Refining an antibody against an ACT domain-containing protein

The starting design is an antibody Fv, a paired heavy-chain and light-chain variable domain, set against an ACT domain-containing protein from Actinomycetes. Every structure and outcome here comes from a computer prediction, not a laboratory measurement.

Target sequence: MSLGVAEPDLDVPDCDGPDGDVPERAGRTVTVFTARVVETRGLLARIAVQLNPYDVRELALSLEDNQLQVTVEGNGFDANRVAARLDKIVGVLDVTYS

Starting design: VH: EVQLEQSGAELMKPGASVKISCKATGYTYTPNDAEWIKQRPGHSLEWIGEIFVDNEEPYYNEKVKGKVTFTADASSNTAYMQLSSLTSEDSAVYYCARDHSQEDYWGQGTTLTVSS VL: DIELTQSPATLSVTPGDSVSLSCRASQSIDLVLHWYQQKSHESPRLLIKYASISLSGIPSRFSGSGSGTDFTLSINSVETEDFGVYFCQQDIEYPFTFGGGTKLDIK

In silico complex, binder last:
Amino acid sequence: MSLGVAEPDLDVPDCDGPDGDVPERAGRTVTVFTARVVETRGLLARIAVQLNPYDVRELALSLEDNQLQVTVEGNGFDANRVAARLDKIVGVLDVTYS
Amino acid sequence: EVQLEQSGAELMKPGASVKISCKATGYTYTPNDAEWIKQRPGHSLEWIGEIFVDNEEPYYNEKVKGKVTFTADASSNTAYMQLSSLTSEDSAVYYCARDHSQEDYWGQGTTLTVSS
Amino acid sequence: DIELTQSPATLSVTPGDSVSLSCRASQSIDLVLHWYQQKSHESPRLLIKYASISLSGIPSRFSGSGSGTDFTLSINSVETEDFGVYFCQQDIEYPFTFGGGTKLDIK
């Protein structure tokens, strides 16, 4: 039943990518992580603990839609590392980010 | 089903270098985070560090600083660990592992023996 | 580094006994404590994640409890296949660390 993986809208991703010029200059990066969830008991607590090192701007967990969305804001964090931490949480699956 | 296949046992002399491989195969999801663990005979498990196979971003336990180098090849889904300036303290079984929310995957281990 | 101290170092039991294995962390790790089993000449196998959550396929006789700094792995009615070494591990903070292990000997 947890088929609710929706590709994030193709809305313009960000404003740090002008005309093929210089890219990842200074400034804070905002990354949105999306995952499917399959378990409810204790899940929120597990998610919160694993996100403590990061500046979480928004966290949305819908058990009805089996979906997790986390917005992390920061300077120079490694999105793969955040995704790996989320992927190791019992009940969190199919982690992607944009 | 994901399987982690490690390269074979190595017999090395002190001062040499060795590179151990860990290839992930299978058609199910393979976690991007490859971890390396050392186990000397009769000792506990020691976490050496990790590498993300898709971008080769490593993290090393401070205790192995200068001893170990991680690399990876995303096209073959293979992680590598190189140990340099080998001593008898490096004699151990080395495991690679990848886990995710529902299961963990461990390689079969690679035995390294360093003797004169 | 977060140190995990396991006790006892060795536990000798008769099949059918129930046992508890202890893991104590040097600082709070909330519930981010995992239990592994390693049988002789095998790779470790993850049994319990986040103190109390059994992975798929793990026999129900294994259960975990605890939070903060004190954690317990319980095995109800030990079977001969349970012989081996049990390790706890934390991955809340780098570097990730393992406990020293508890050897479960089947008499």

Residues are numbered sequentially along each chain, without a standard antibody scheme. The heavy-chain loops lie along the target's helix from N80 to K88, where heavy-chain D33 and E35 form salt bridges with target K88. The light chain covers target R46, V49 and Q50 on another helical stretch, along with target I89 and V90 in a loop. Each variant is built on the baseline, the best design so far, and compared with it.

The first variant combines heavy-chain E50L and P58S with light-chain V32I and Y50R. Light-chain Y50 rests against target R46, Q50, I89 and V90 and hydrogen-bonds to Q50, while the other old residues only graze the target. The combination is predicted to render the binder far less potent, and the baseline stays. No reliable pose emerges. Placing arginine beside target R46 is a plausible cause, but the mutations cannot be separated.

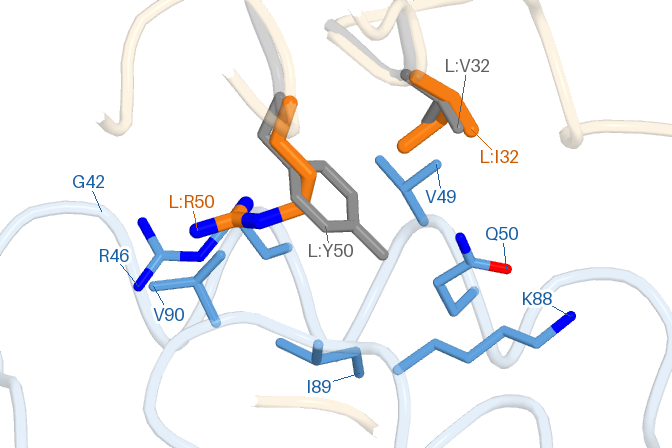
Light-chain Y50R and V32I overlaid on the baseline pose near target R46, V49, Q50 and V90, with old side chains gray, new ones orange and target residues blue. In every panel, a dashed line is a polar contact in that particular model; the text counts only contacts that most of the models share.

Heavy-chain F52T replaces a CDR-H2 phenylalanine that lies against target N80, R81 and A84. This is probably a worse binder, and it is set aside. The antibody adopts a different pose in which the threonine merely brushes target K88. A small, partly polar side chain likely offers too little hydrophobic surface to hold this part of the helix.

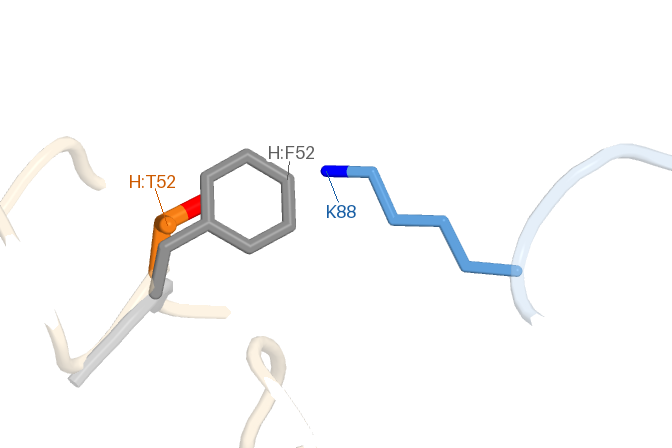
Heavy-chain F52T with target K88, the baseline overlaid on the variant's pose.

Next come heavy-chain Y29D and E57D with light-chain D30G and I53V. Heavy-chain Y29 grazes target D87, and heavy-chain E57 sits near the like charge of target D78. Light-chain D30 contacts target V49, and light-chain I53 contacts target R46 and V90. Put simply, the set is predicted to make the binder stick far less tightly, so it is dropped. The model cannot place it with confidence. Acids near target acids and trimmed light-chain contacts could both contribute.

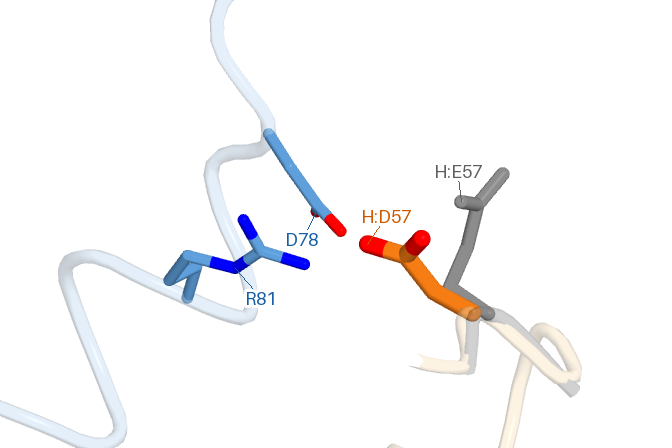
Heavy-chain E57D overlaid on the baseline pose beside target D78 and R81.

Heavy-chain E57A changes that same glutamate near target D78, this time alone. The mutant looks like an improvement in the prediction and becomes the baseline. The alanine only skims target N80, so the gain probably comes from relieving repulsion between the acids. A mutation can help simply by removing something unfavorable.

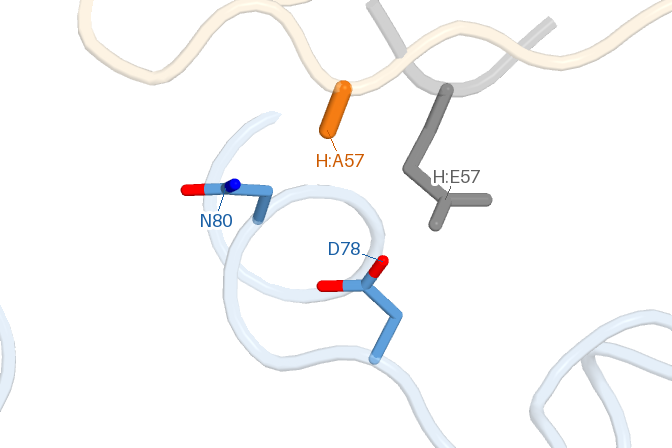
Heavy-chain E57A with target D78 and N80.

Light-chain I53K puts lysine in CDR-L2, where isoleucine leans on target R46 and V90. The binder is now expected to bind far less readily, and the mutation is discarded. With no dependable pose to inspect, the likely explanation is that lysine brings positive charge toward target R46 while giving up a nonpolar contact with target V90.

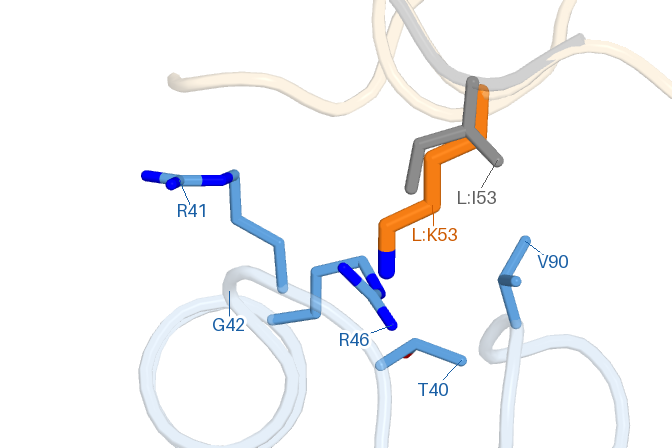
Light-chain I53K overlaid on the baseline pose near target T40, R41, R46 and V90.

Heavy-chain Y59E exchanges a CDR-H2 tyrosine that lies against target R81. It renders the binder less potent in the model, leaving the baseline unchanged. Yet the glutamate keeps that contact and adds a salt bridge to the same arginine. Charged groups pay a price for shedding water, so the new pair may be worth less than the broad face of the ring.

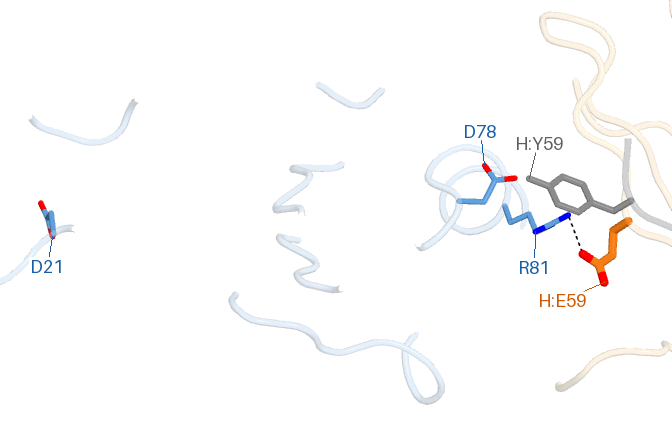
Heavy-chain Y59E with target D21, D78 and R81.

Another variant joins heavy-chain Y59R to light-chain D91N, I92P and Y94Q. Both tyrosines contact target R81. In CDR-L3, light-chain D91 grazes target Q50, R85 and K88, and light-chain I92 makes a backbone hydrogen bond to target R85. The result is probably a much worse binder and is not kept. The pose changes, neither tyrosine replacement holds a steady contact, and light-chain N91 and P92 only brush target V90. Losing the rings around target R81 may matter, as may proline's constraint on the loop, but neither is isolated.

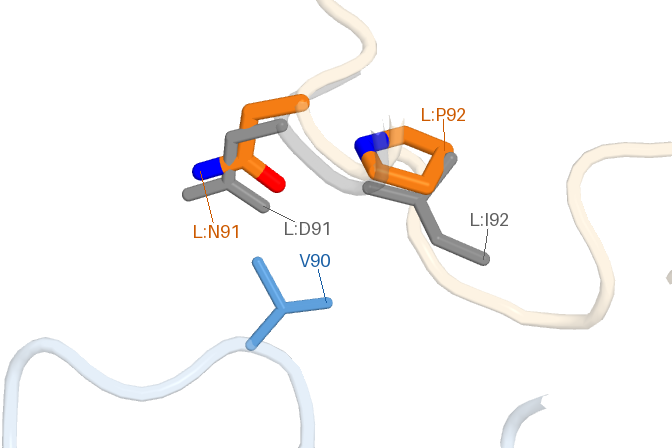
Light-chain I92P and D91N with target V90, the baseline overlaid on the variant's pose.

Heavy-chain N55P alters a CDR-H2 asparagine that hydrogen-bonds to target N80 in the current baseline. This is predicted to make the binder stick far less tightly, and the asparagine stays. No convincing pose is found. Proline cannot make the side-chain hydrogen bond, and its restricted backbone may distort the loop.

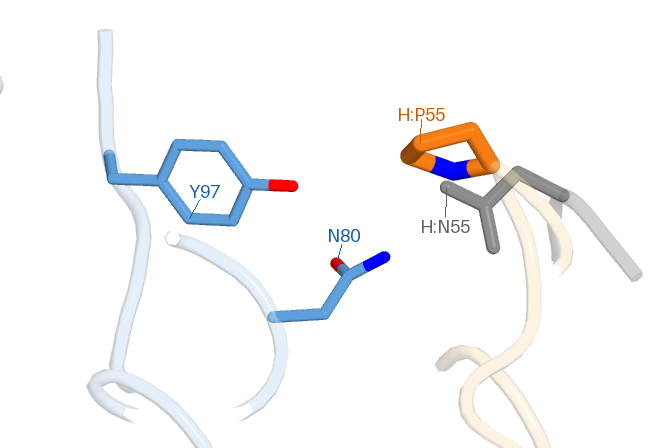
Heavy-chain N55P overlaid on the baseline pose with target N80 and Y97.

Heavy-chain F52I acts on the phenylalanine that now touches target N80 and A84. In the model it looks like a step forward, and it joins heavy-chain E57A in the baseline. Isoleucine fits against target N80 and R81. Heavy-chain N55 moves its hydrogen bond to target D78 while resting on target N80, heavy-chain D33 shifts its packing from target A84 to K88, and heavy-chain Y59 loses its contact with target R81. Taken with the threonine result, this suggests that the position needs hydrophobic bulk, with a branched chain fitting better than a ring.

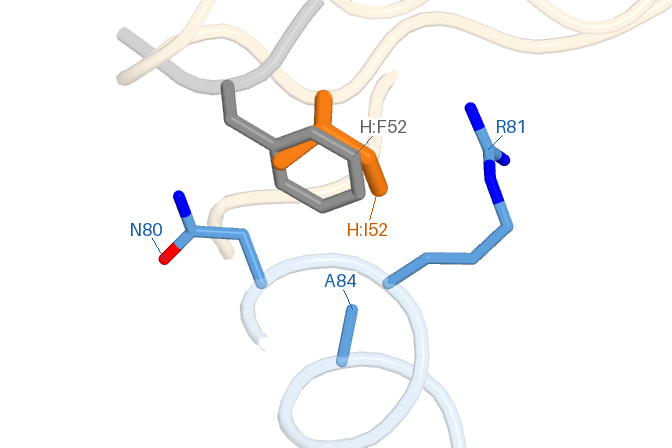
Heavy-chain F52I with target N80, R81 and A84.

Heavy-chain Q102R changes a CDR-H3 glutamine that sits against target V90. The binder is now predicted to bind less readily, so the baseline holds. Arginine touches the same valine, and the contacts do not explain the decline.

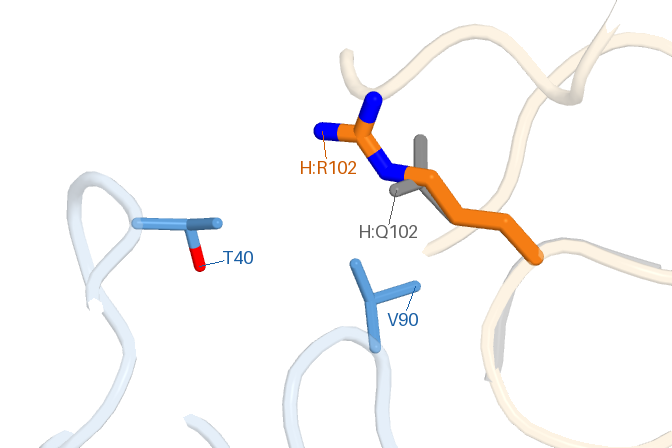
Heavy-chain Q102R with target T40 and V90, the baseline overlaid on the variant's pose.

Light-chain I53F swaps the isoleucine on target R46 and V90 for an aromatic ring. Predicted potency is about the same, and the mutation is not adopted. Phenylalanine keeps target V90 and trades target R46 for T40. Elsewhere, heavy-chain S101 gains a hydrogen bond to the backbone of target I89, while heavy-chain Q102 leaves target V90. These exchanges seem to balance, suggesting that the site accepts a larger nonpolar side chain.

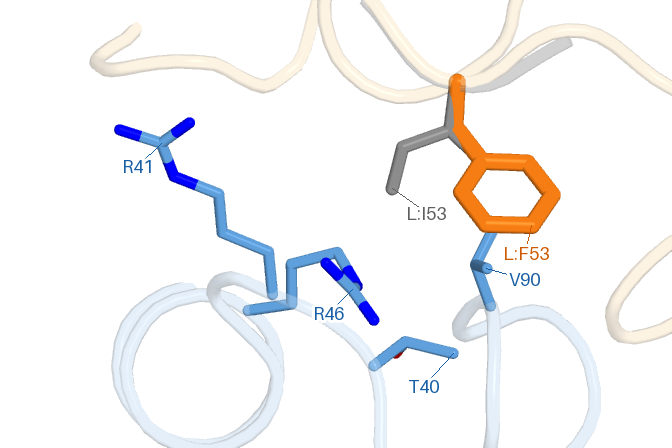
Light-chain I53F with target T40, R41, R46 and V90.

Light-chain V32E places an acid in CDR-L1, where valine contacts target V49. This is probably a weaker binder, and the valine is retained. Glutamate still touches target V49 and adds a hydrogen bond to target Q50, but light-chain Y50 loses both its hydrogen bond and its packing with that glutamine. The new bond appears to come at the expense of a better interaction.

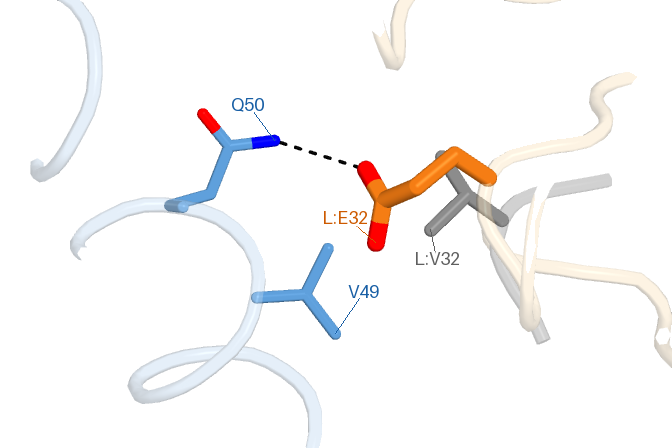
Light-chain V32E with target V49 and Q50.

Heavy-chain Y29L removes a CDR-H1 tyrosine that, in this baseline, rests on target D87 and hydrogen-bonds to it. The binder is expected to stick about as tightly as before, and the baseline stands. Leucine finds no steady contact, and heavy-chain D33 stops packing against target K88. However, heavy-chain R98 forms a salt bridge with target D87, and heavy-chain S101 bonds to the backbone of target I89, which may make up the loss.

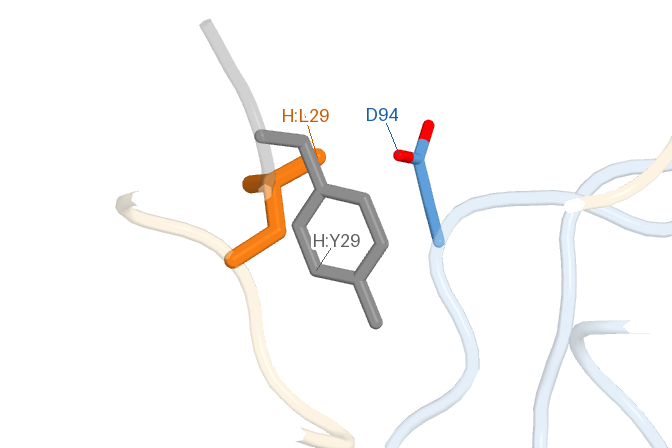
Heavy-chain Y29L with target D94, the baseline overlaid on the variant's pose.

Light-chain Y50K replaces the tyrosine that spans target R46, Q50, I89 and V90 and hydrogen-bonds to Q50. The prediction looks like a large step backward, and the tyrosine stays. The variant has no trustworthy pose. Lysine probably cannot cover this mixed polar and nonpolar surface as the ring does, and its charge would lie near target R46.

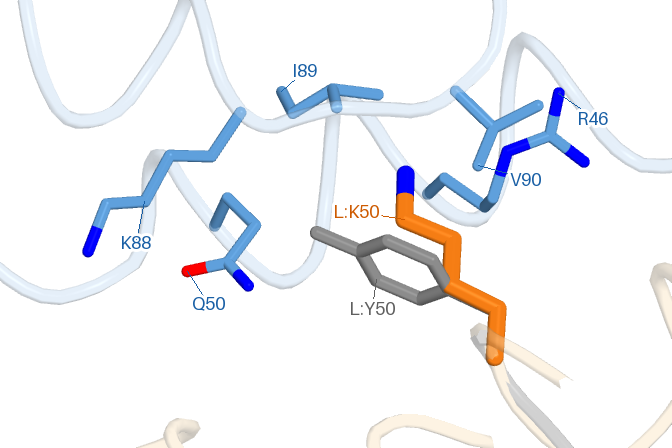
Light-chain Y50K overlaid on the baseline pose among target R46, Q50, K88, I89 and V90.

Heavy-chain A57T and D99W come together with light-chain D30G and Y50N. Heavy-chain A57 makes a backbone hydrogen bond to target R81, and heavy-chain D99 packs against target K88 and forms a salt bridge with it. Light-chain D30 touches target V49, and light-chain Y50 covers the patch around target Q50 and V90. The binder is now predicted to bind far less readily and is set aside. Its placement is too uncertain to read contacts from. Losing the salt bridge or the tyrosine could be responsible, but the blame cannot be divided.

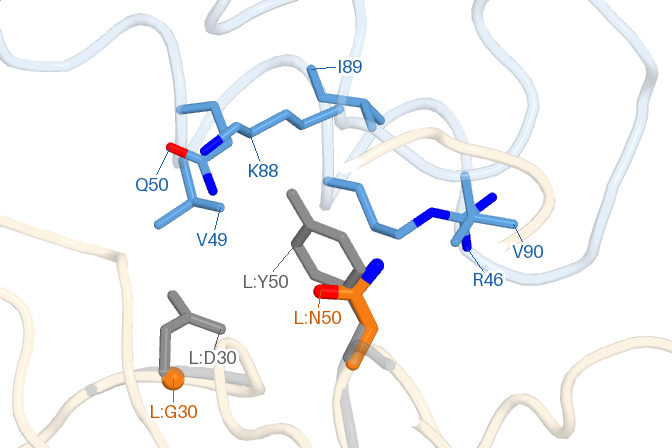
Light-chain Y50N and D30G overlaid on the baseline pose near target R46, V49, Q50 and V90.

Heavy-chain Y29L, H100S and Q102R are combined with light-chain I53F. Heavy-chain Y29 and H100 both contact target D87, heavy-chain Q102 contacts target V90, and light-chain I53 contacts target R46 and V90. Together they render the binder more potent in the prediction, and all are carried into the baseline. Heavy-chain L29 has no steady contact and heavy-chain S100 only skims target D87 and K88, but heavy-chain P31 settles against target A83, A84 and D87. Heavy-chain R102 reaches target L93, and light-chain F53 spans target T40, R46 and V90. In exchange, heavy-chain D33 no longer packs against target K88, nor light-chain Y50 against target Q50, and heavy-chain S101 loses a hydrogen bond to the backbone of target G91.

Smaller side chains around target D87 may let CDR-H1 approach the helix. Heavy-chain H100S is never tested alone, so it cannot take the credit. The other mutations are individually neutral or unfavorable, a reminder that a substitution's effect can depend on its company.

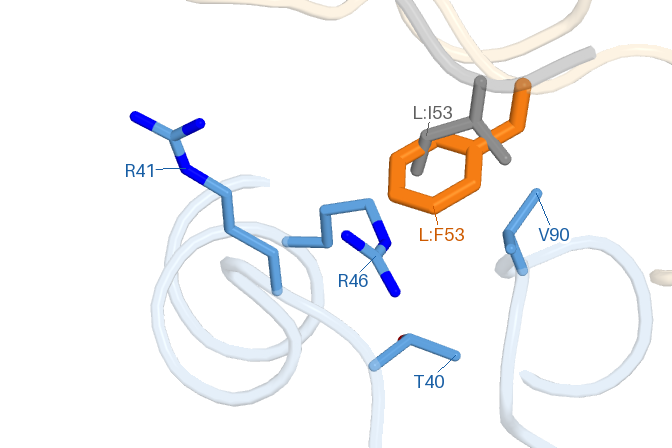
Light-chain I53F with target T40, R41, R46 and V90.

This baseline is the best design overall, with a confidently modelled interface and far better predicted binding than the start. It carries heavy-chain Y29L, F52I, E57A, H100S and Q102R, plus light-chain I53F.

Final design: VH: EVQLEQSGAELMKPGASVKISCKATGYTLTPNDAEWIKQRPGHSLEWIGEIIVDNEAPYYNEKVKGKVTFTADASSNTAYMQLSSLTSEDSAVYYCARDSSREDYWGQGTTLTVSS VL: DIELTQSPATLSVTPGDSVSLSCRASQSIDLVLHWYQQKSHESPRLLIKYASFSLSGIPSRFSGSGSGTDFTLSINSVETEDFGVYFCQQDIEYPFTFGGGTKLDIK

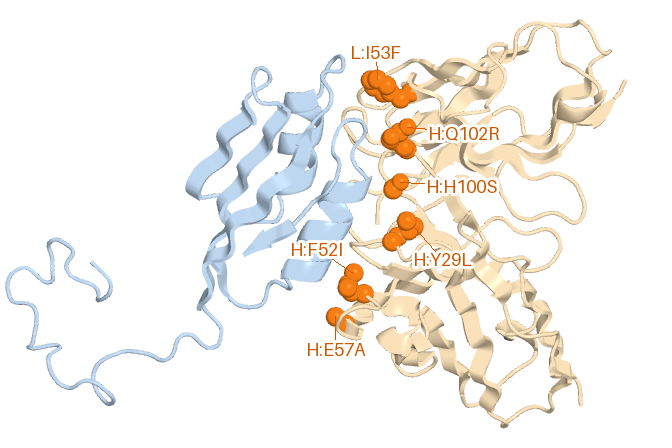
The whole final complex, with the target pale blue, the binder pale orange and side chains that differ from the start as orange spheres.

Against this target, the predictions favor tyrosine at light-chain position 50 and a sizable nonpolar residue, isoleucine or phenylalanine, at light-chain position 53, together covering the surface around target R46 and V90. Near target D78, N80 and R81, they favor isoleucine at heavy-chain position 52, a hydrogen-bonding asparagine at 55 and a small uncharged residue at 57. The best model also pairs heavy-chain D33, E35 and D99 with target K88, pairs heavy-chain E50 with target R81, and rests heavy-chain P31 on the helix, though none of these is tested alone.

The predictions argue against positive charge at light-chain positions 50 and 53, an acid facing target D78, and either proline at heavy-chain position 55 or a small polar residue at 52. They also discourage glutamate at heavy-chain position 59 and light-chain position 32, where a new polar bond seems not to repay the contact it displaces.